# Nanobody mutations at the surface of a multi-ubiquitin domain-containing protein

The target is a multi-ubiquitin domain-containing protein from Actinomycetes, possibly a single domain of it.

Target sequence: MAASTEPSRAEQHRKIRITIDGQPFTIEDRPFRATELLALAGLPAAGYDLTRVGKHGHVETFRDEQRVNVKNGDVFVSVNQQGTVA

Starting nanobody, numbered sequentially like the target: EVQLVESGGGLVQPGRSLTLSCAASGSISDDNFMGWYRQAPGKQRELVAAIIDDMLIYADSVKGRFTISRDNAKNSIYLQMNSLRPEDTALYYCARLDYGPPPKLYWGQGTQVTVSS

Predicted structure:
């Protein structure tokens, strides 16, 4: 329990719907670490990137502890990357 | 509503090539994400390749061996798989994302690729 945490509440009033690899999830409308979102989909953080997929080829890739500002309707795919073993 | 029909799977020897095809039917919006996922027994489902407009995404394990492409006239995508390895053995699924409200993801039933001697 983090009793001394400095809460910053810009937006905290409803849940949103996202998809990860085609599976829907209802989550809080707050930033998440990429590892947290991967864990929702049952995936380990090691070796996986999380990619937000938008129209017209717009993609954003997040890894590990990077924070993701999720929005309602966001679509993510997971991508297995082995790091330096290309 | 949207139907995806995969074809081209089969049993091949290591080092050989296969081309998978996925044709979409029904009502589809332009510029949708389309891609290939695969899942081997006992393993996690993973993205293999995707195409969004002219942007291409590949899993690290298939870079340099697999090529995704699109034929706009046939509303289809393809996966050219070269230098196949036993570890590529999996059920391959075509996926198409419709960004309409709400976003919907459509899956095919999959086509089996088996790489073995």

Every structure and change in binding described here is computed, not measured.

## CDR1, CDR3 and the edge of CDR2

Should N32Y in CDR1 with K104R in CDR3, both at positions without steady target contact, count as a downgrade from the starting design, our first reference? No, the prediction is essentially a lateral move. Neither new side chain settles against the target, which probably explains why. The reference stays, as it does whenever a trial fails to improve on it.

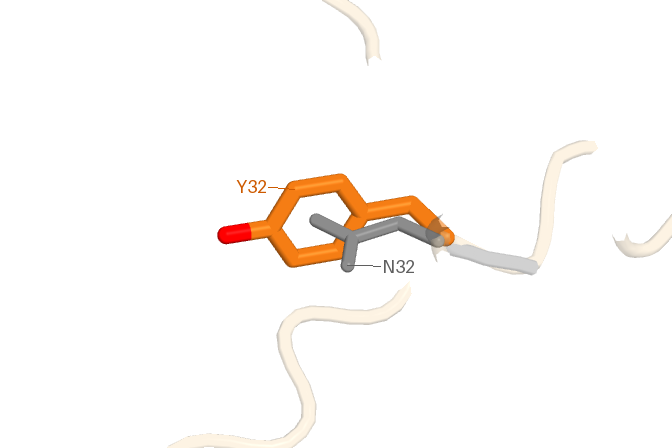
N32Y has no target residue near enough to draw; close-ups show the old side chain in gray, the new in orange and target residues in blue. Dashes in these pictures mark polar contacts in a single prediction; only those that persist from model to model count as bonds in the text.

Y99 in CDR3 lies against target V53, G54 and K55 and hydrogen-bonds to the backbone of V53 and G54, so is Y99V a gain, a loss or a wash? A predicted loss. The variant cannot be placed confidently on the target. Valine is probably too short to cover the stretch that the ring covers.

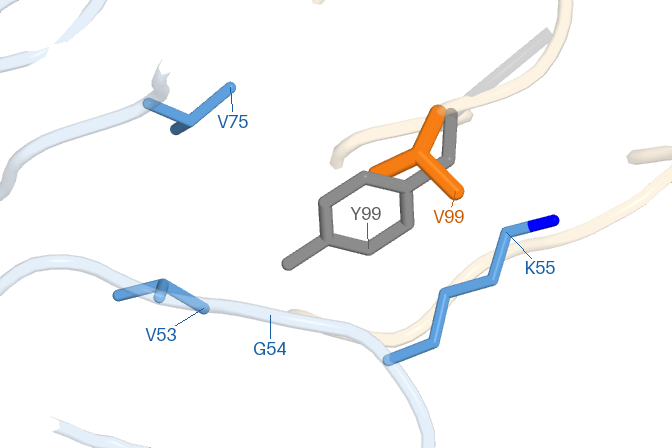
Y99V, laid onto the earlier pose, with target V53, G54, K55 and V75.

In CDR1, F33 rests on target V53 and V77, while A59 in CDR2 grazes target V79 and N80. Is binding better after F33W and A59H, or not? It is predicted to be worse, and no reliable pose emerges. Tryptophan may crowd the valines, but either mutation could be responsible.

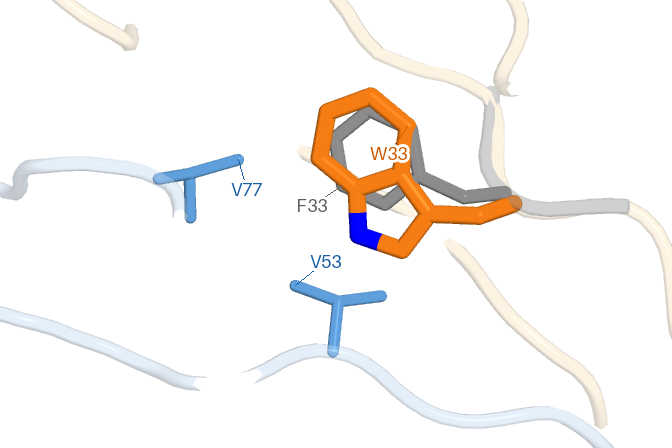
F33W, overlaid on the earlier pose, beside target V53 and V77.

Would I57V and L105V, which shorten a CDR2 contact with target V79 and a CDR3 contact with target G22, make binding worse or better? Worse, by prediction, with the binder's placement left uncertain. Lost hydrophobic contact at either site is a plausible cause.

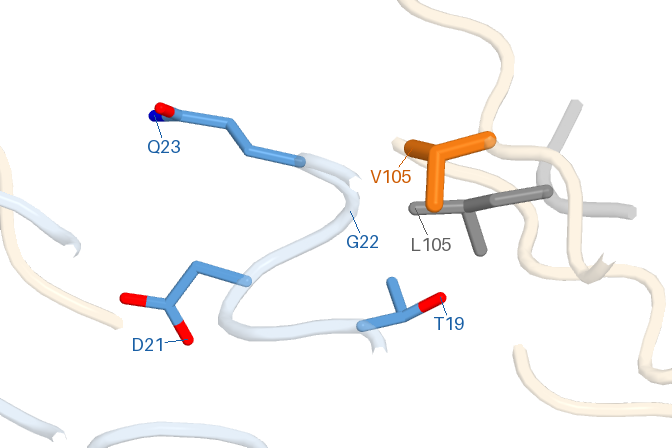
L105V with target T19, D21, G22 and Q23.

Is K104R alone, at a CDR3 lysine with no lasting target contact, a downgrade from the reference? No, it is computed to be a sideways step. Arginine keeps the positive charge and likewise finds no steady partner.

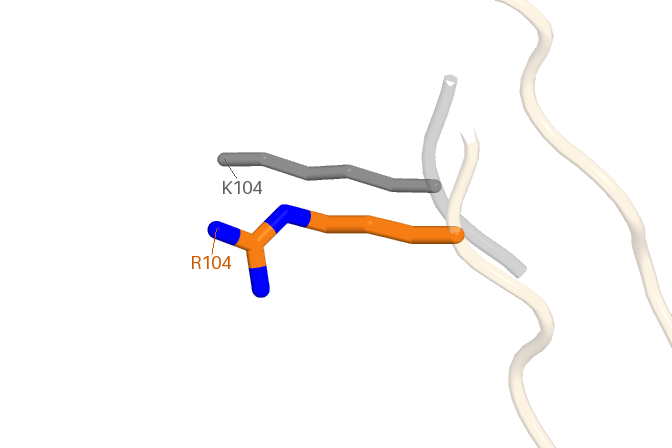
K104R, with no target residue close enough to show.

## CDR2 and the target loop around G57

What about I52T, where the CDR2 isoleucine leans on target V53 and G57: gain, loss or wash? A predicted gain, and I52T enters the reference. Threonine stays against target G57 and hydrogen-bonds to its backbone. Glycine leaves its backbone accessible, which may be why a well-placed hydroxyl helps. Elsewhere, binder K63 gains a hydrogen bond to target Q81, and binder D53 loses contact with target H56.

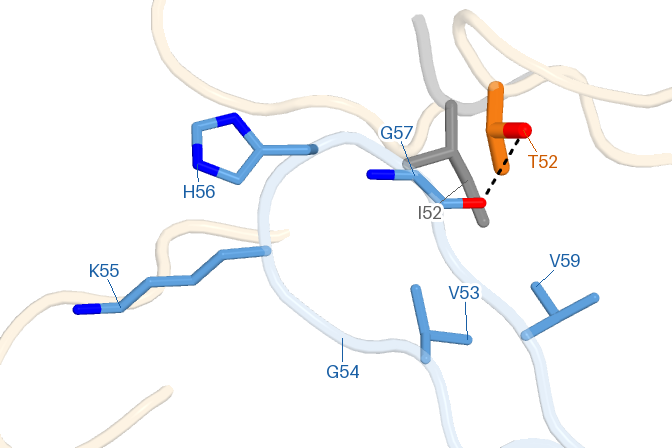
I52T with target V53 through G57 and V59.

M55 in CDR2 now touches target V59, and P101 in CDR3 has no steady partner. Is binding better after M55N and P101D? Better, yes, in the prediction, and both are carried forward. N55 keeps the contact with target V59 and adds a hydrogen bond to the backbone of target G57, while D101 stays unengaged. That bond is a plausible cause, though the trial does not separate the mutations.

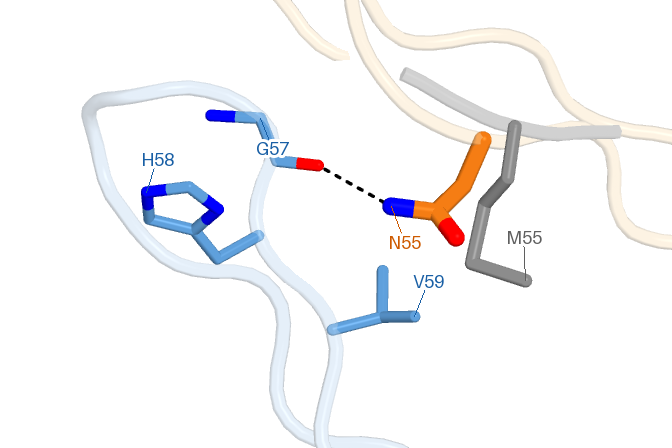
M55N beside target G57, H58 and V59.

## Binder positions 58 and 103

Y58 in CDR2 brushes target V79 and Q81, and P103 in CDR3 sits on target G73 and V75. Would Y58W with P103L make binding worse or better? Far worse, as modelled. W58 makes a backbone hydrogen bond with target Q81, and binder Y99 gains contact with target V53, but L103 trades the proline's partners for target R17. Proline's rigid ring may hold CDR3 in a shape that fits.

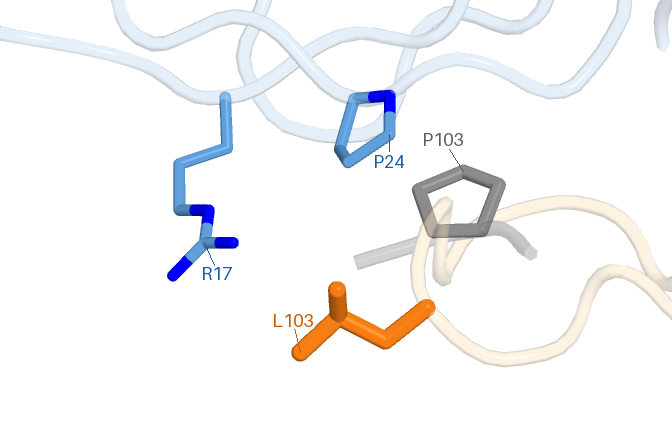
P103L, with the old binder laid onto the new pose, near target R17 and P24.

Should Y58N with P103F, replacing that same lightly touching tyrosine and that proline on target G73 and V75, be considered a downgrade? Yes, a large predicted one. N58 only skims target V79, and F103 lies on target R17 and T19. Both trials lose the proline's contacts, which suggests they matter, but both also change position 58.

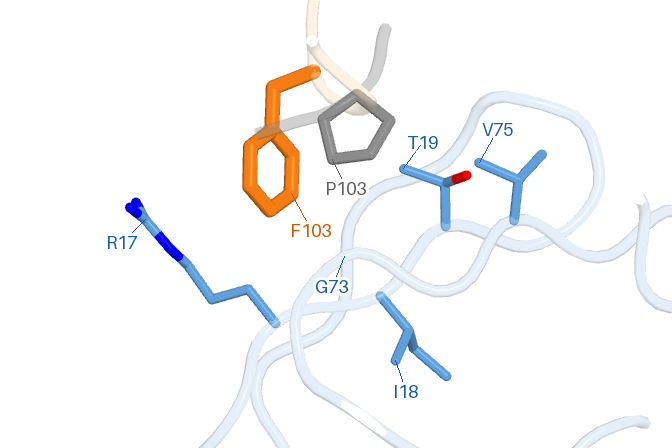
P103F with target R17, I18, T19, G73 and V75.

## CDR2 and CDR3 along target V53 to V59

T52 touches target G57 and bonds to its backbone, so is T52Q a gain, a loss or a wash? A loss, by prediction. Glutamine still touches target G57 but bonds to the backbone of target G54 instead. Binder Q44 and D53 also gain hydrogen bonds to the backbones of target A41 and G57, respectively. The contacts do not explain the loss, though holding a flexible side chain still may carry a cost.

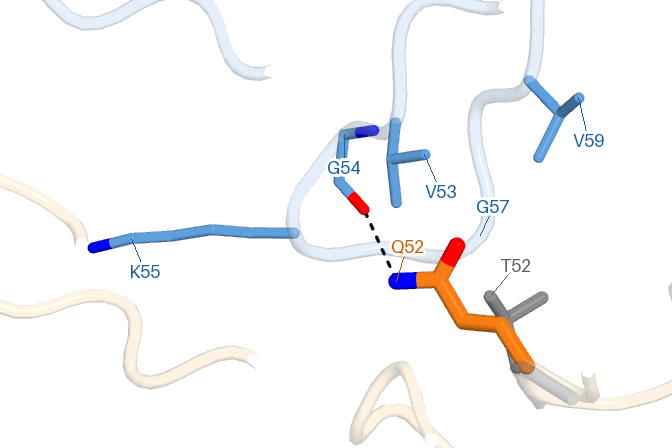
T52Q with target V53, G54, K55, G57 and V59.

While T52 bonds to target G57, Y99 rests on target G54 and K55 and bonds to the G54 backbone. Is binding better after T52Y and Y99F, or not? It is predicted to be better, and both join the reference.

Y52 spreads over target V53, G54, G57 and V59, hydrogen-bonding to the backbone of G54, H56 and G57. F99 gives up its hydrogen bond but covers target V53, G54 and K55. Binder Q44 and D60 gain bonds to the backbones of target A41 and G83, respectively. Tyrosine at 52 seems to combine broad packing with polar contact, although neither mutation is tested alone.

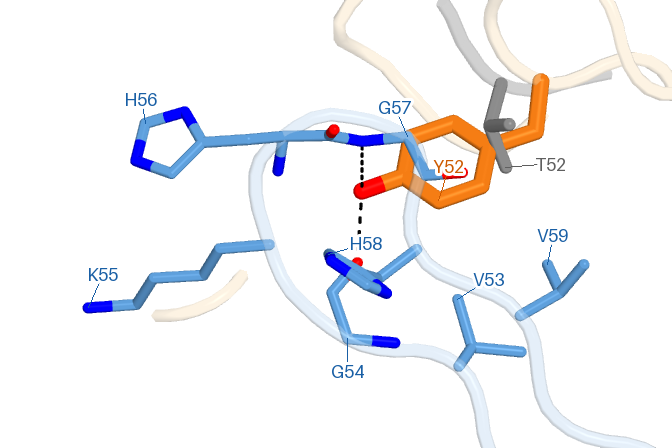
T52Y with the target stretch from V53 to V59.

Would F99D, replacing the ring against target V53, G54 and K55, make binding worse or better? Far worse, the prediction says, and it yields no dependable pose. Even with target K55 nearby, a negative charge appears to be no substitute for an aromatic surface, in keeping with Y99V.

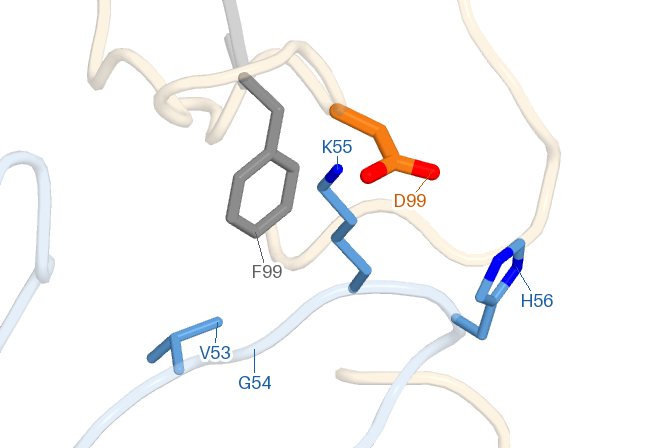
F99D near target V53, G54, K55 and H56.

Is D53E, which lengthens a CDR2 side chain resting on target G57, a downgrade from the reference? Yes, a predicted downgrade. Glutamate has the same charge and touches the same glycine, so the contacts offer no explanation.

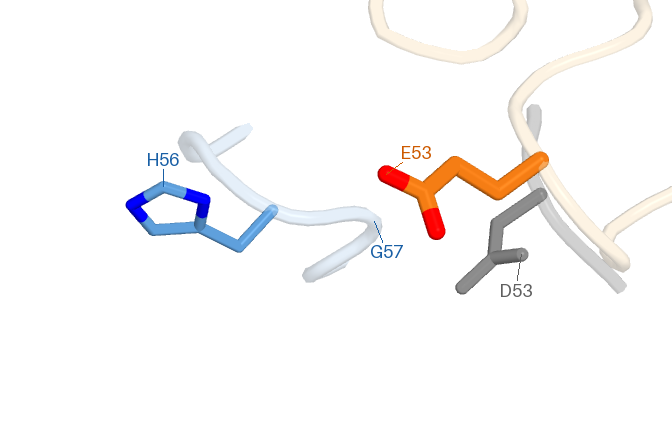
D53E beside target H56 and G57.

## The target's strands and neighboring loops

L105 in CDR3 lies against target D21 and G22: is L105W a gain, a loss or a wash? A computed gain, and W105 becomes part of the reference. It keeps target G22, reaches target V75 and V77, and hydrogen-bonds to target T19. The indole probably suits this site because it offers the valines a broad nonpolar face and the threonine an NH donor.

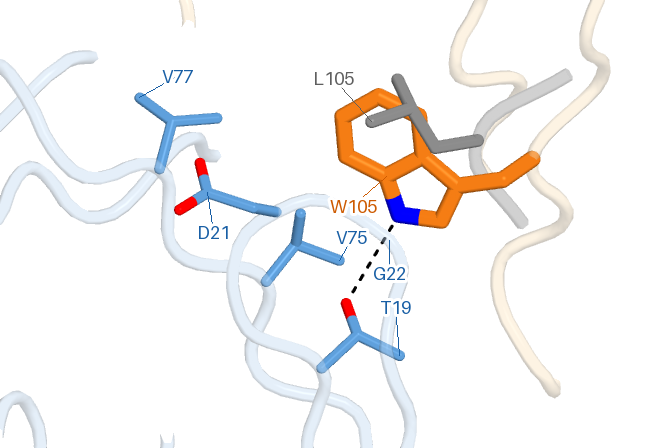
L105W with target T19, D21, G22, V75 and V77.

Is binding better after W105Q, which removes that ring from target T19, G22, V75 and V77? No, it is predicted to be far worse, with no trustworthy placement of the binder. Glutamine can also donate a hydrogen bond, so the ring's size and packing are probably what is missed.

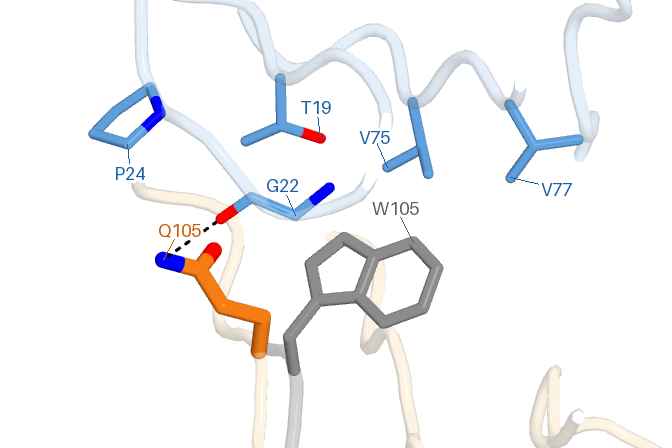
W105Q with target T19, G22, P24, V75 and V77.

Would A59L, enlarging a CDR2 residue that only just reaches target V79 and N80, make binding worse or better? Neither, as predicted, so alanine stays. Leucine does settle against target N80, but a nonpolar contact with this polar residue may be worth little.

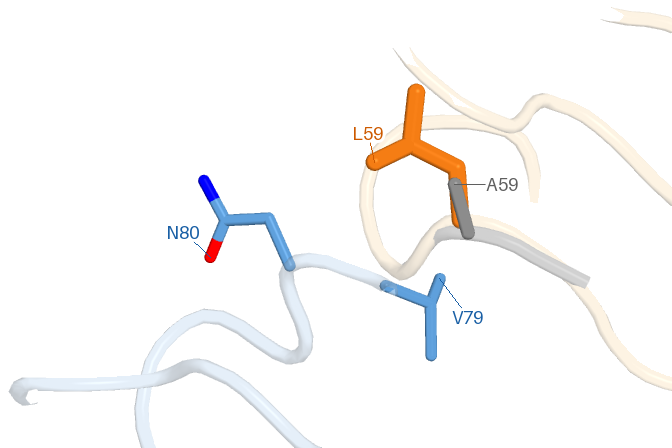
A59L beside target V79 and N80.

Y52 spans the target loop between V53 and V59, and W105 engages target T19, G22, V75 and V77. Should restoring the starting residues, Y52I and W105L, count as a downgrade? Yes, a steep one in predicted binding. I52 touches only target G57, L105 touches only target G22, and binder L97 loses target V53. The result fits a role for both rings, without showing how the loss is shared.

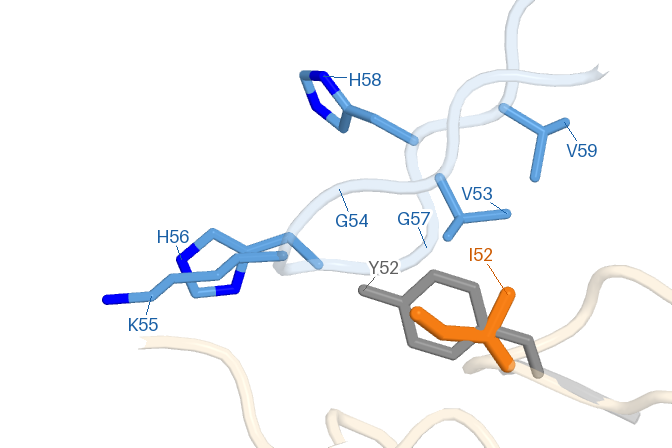
Y52I with target residues V53 through V59.

## What this target wants from a binder

The best design carries I52Y, M55N, Y99F, P101D and L105W. It has a confidently modelled interface and is predicted to bind far better than the start.

Final sequence: EVQLVESGGGLVQPGRSLTLSCAASGSISDDNFMGWYRQAPGKQRELVAAIYDDNLIYADSVKGRFTISRDNAKNSIYLQMNSLRPEDTALYYCARLDFGDPPKWYWGQGTQVTVSS

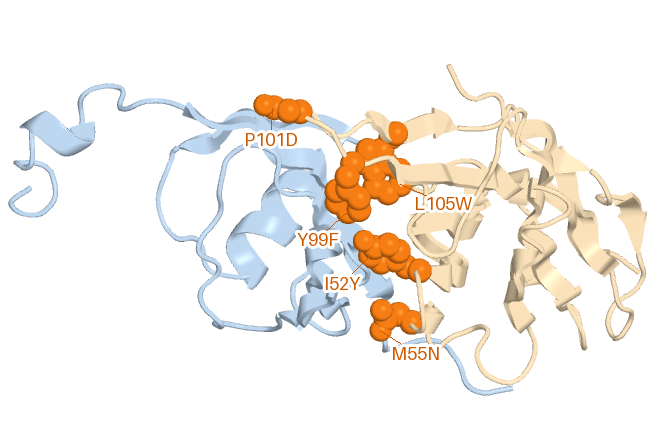
The final complex, with the target pale blue, the binder pale orange and side chains that differ from the start as orange spheres.

Along the target loop from G54 to G57, the predictions favor packing combined with hydrogen bonds to the backbone. Binder Y52 and N55 supply both, beside an aromatic ring at 99 whose hydroxyl appears dispensable. At binder position 105 they favor tryptophan, which links target T19 to the hydrophobic patch at V75 and V77.

The favored design also keeps binder F33, L47, I57, L97 and P103 against the target's valines. Hydrogen bonds join binder Y37, Q44, D60 and K63 to target D21, A41, N80 and Q81, respectively, though none of these positions is tested alone.

The predictions argue against valine or aspartate at binder position 99, glutamine at 52 or 105, and glutamate at 53. Replacing P103, enlarging F33 and shortening I57 look risky too, on the evidence of paired mutations only. The changes tried at 32 and 104, away from steady contact, bring no predicted benefit.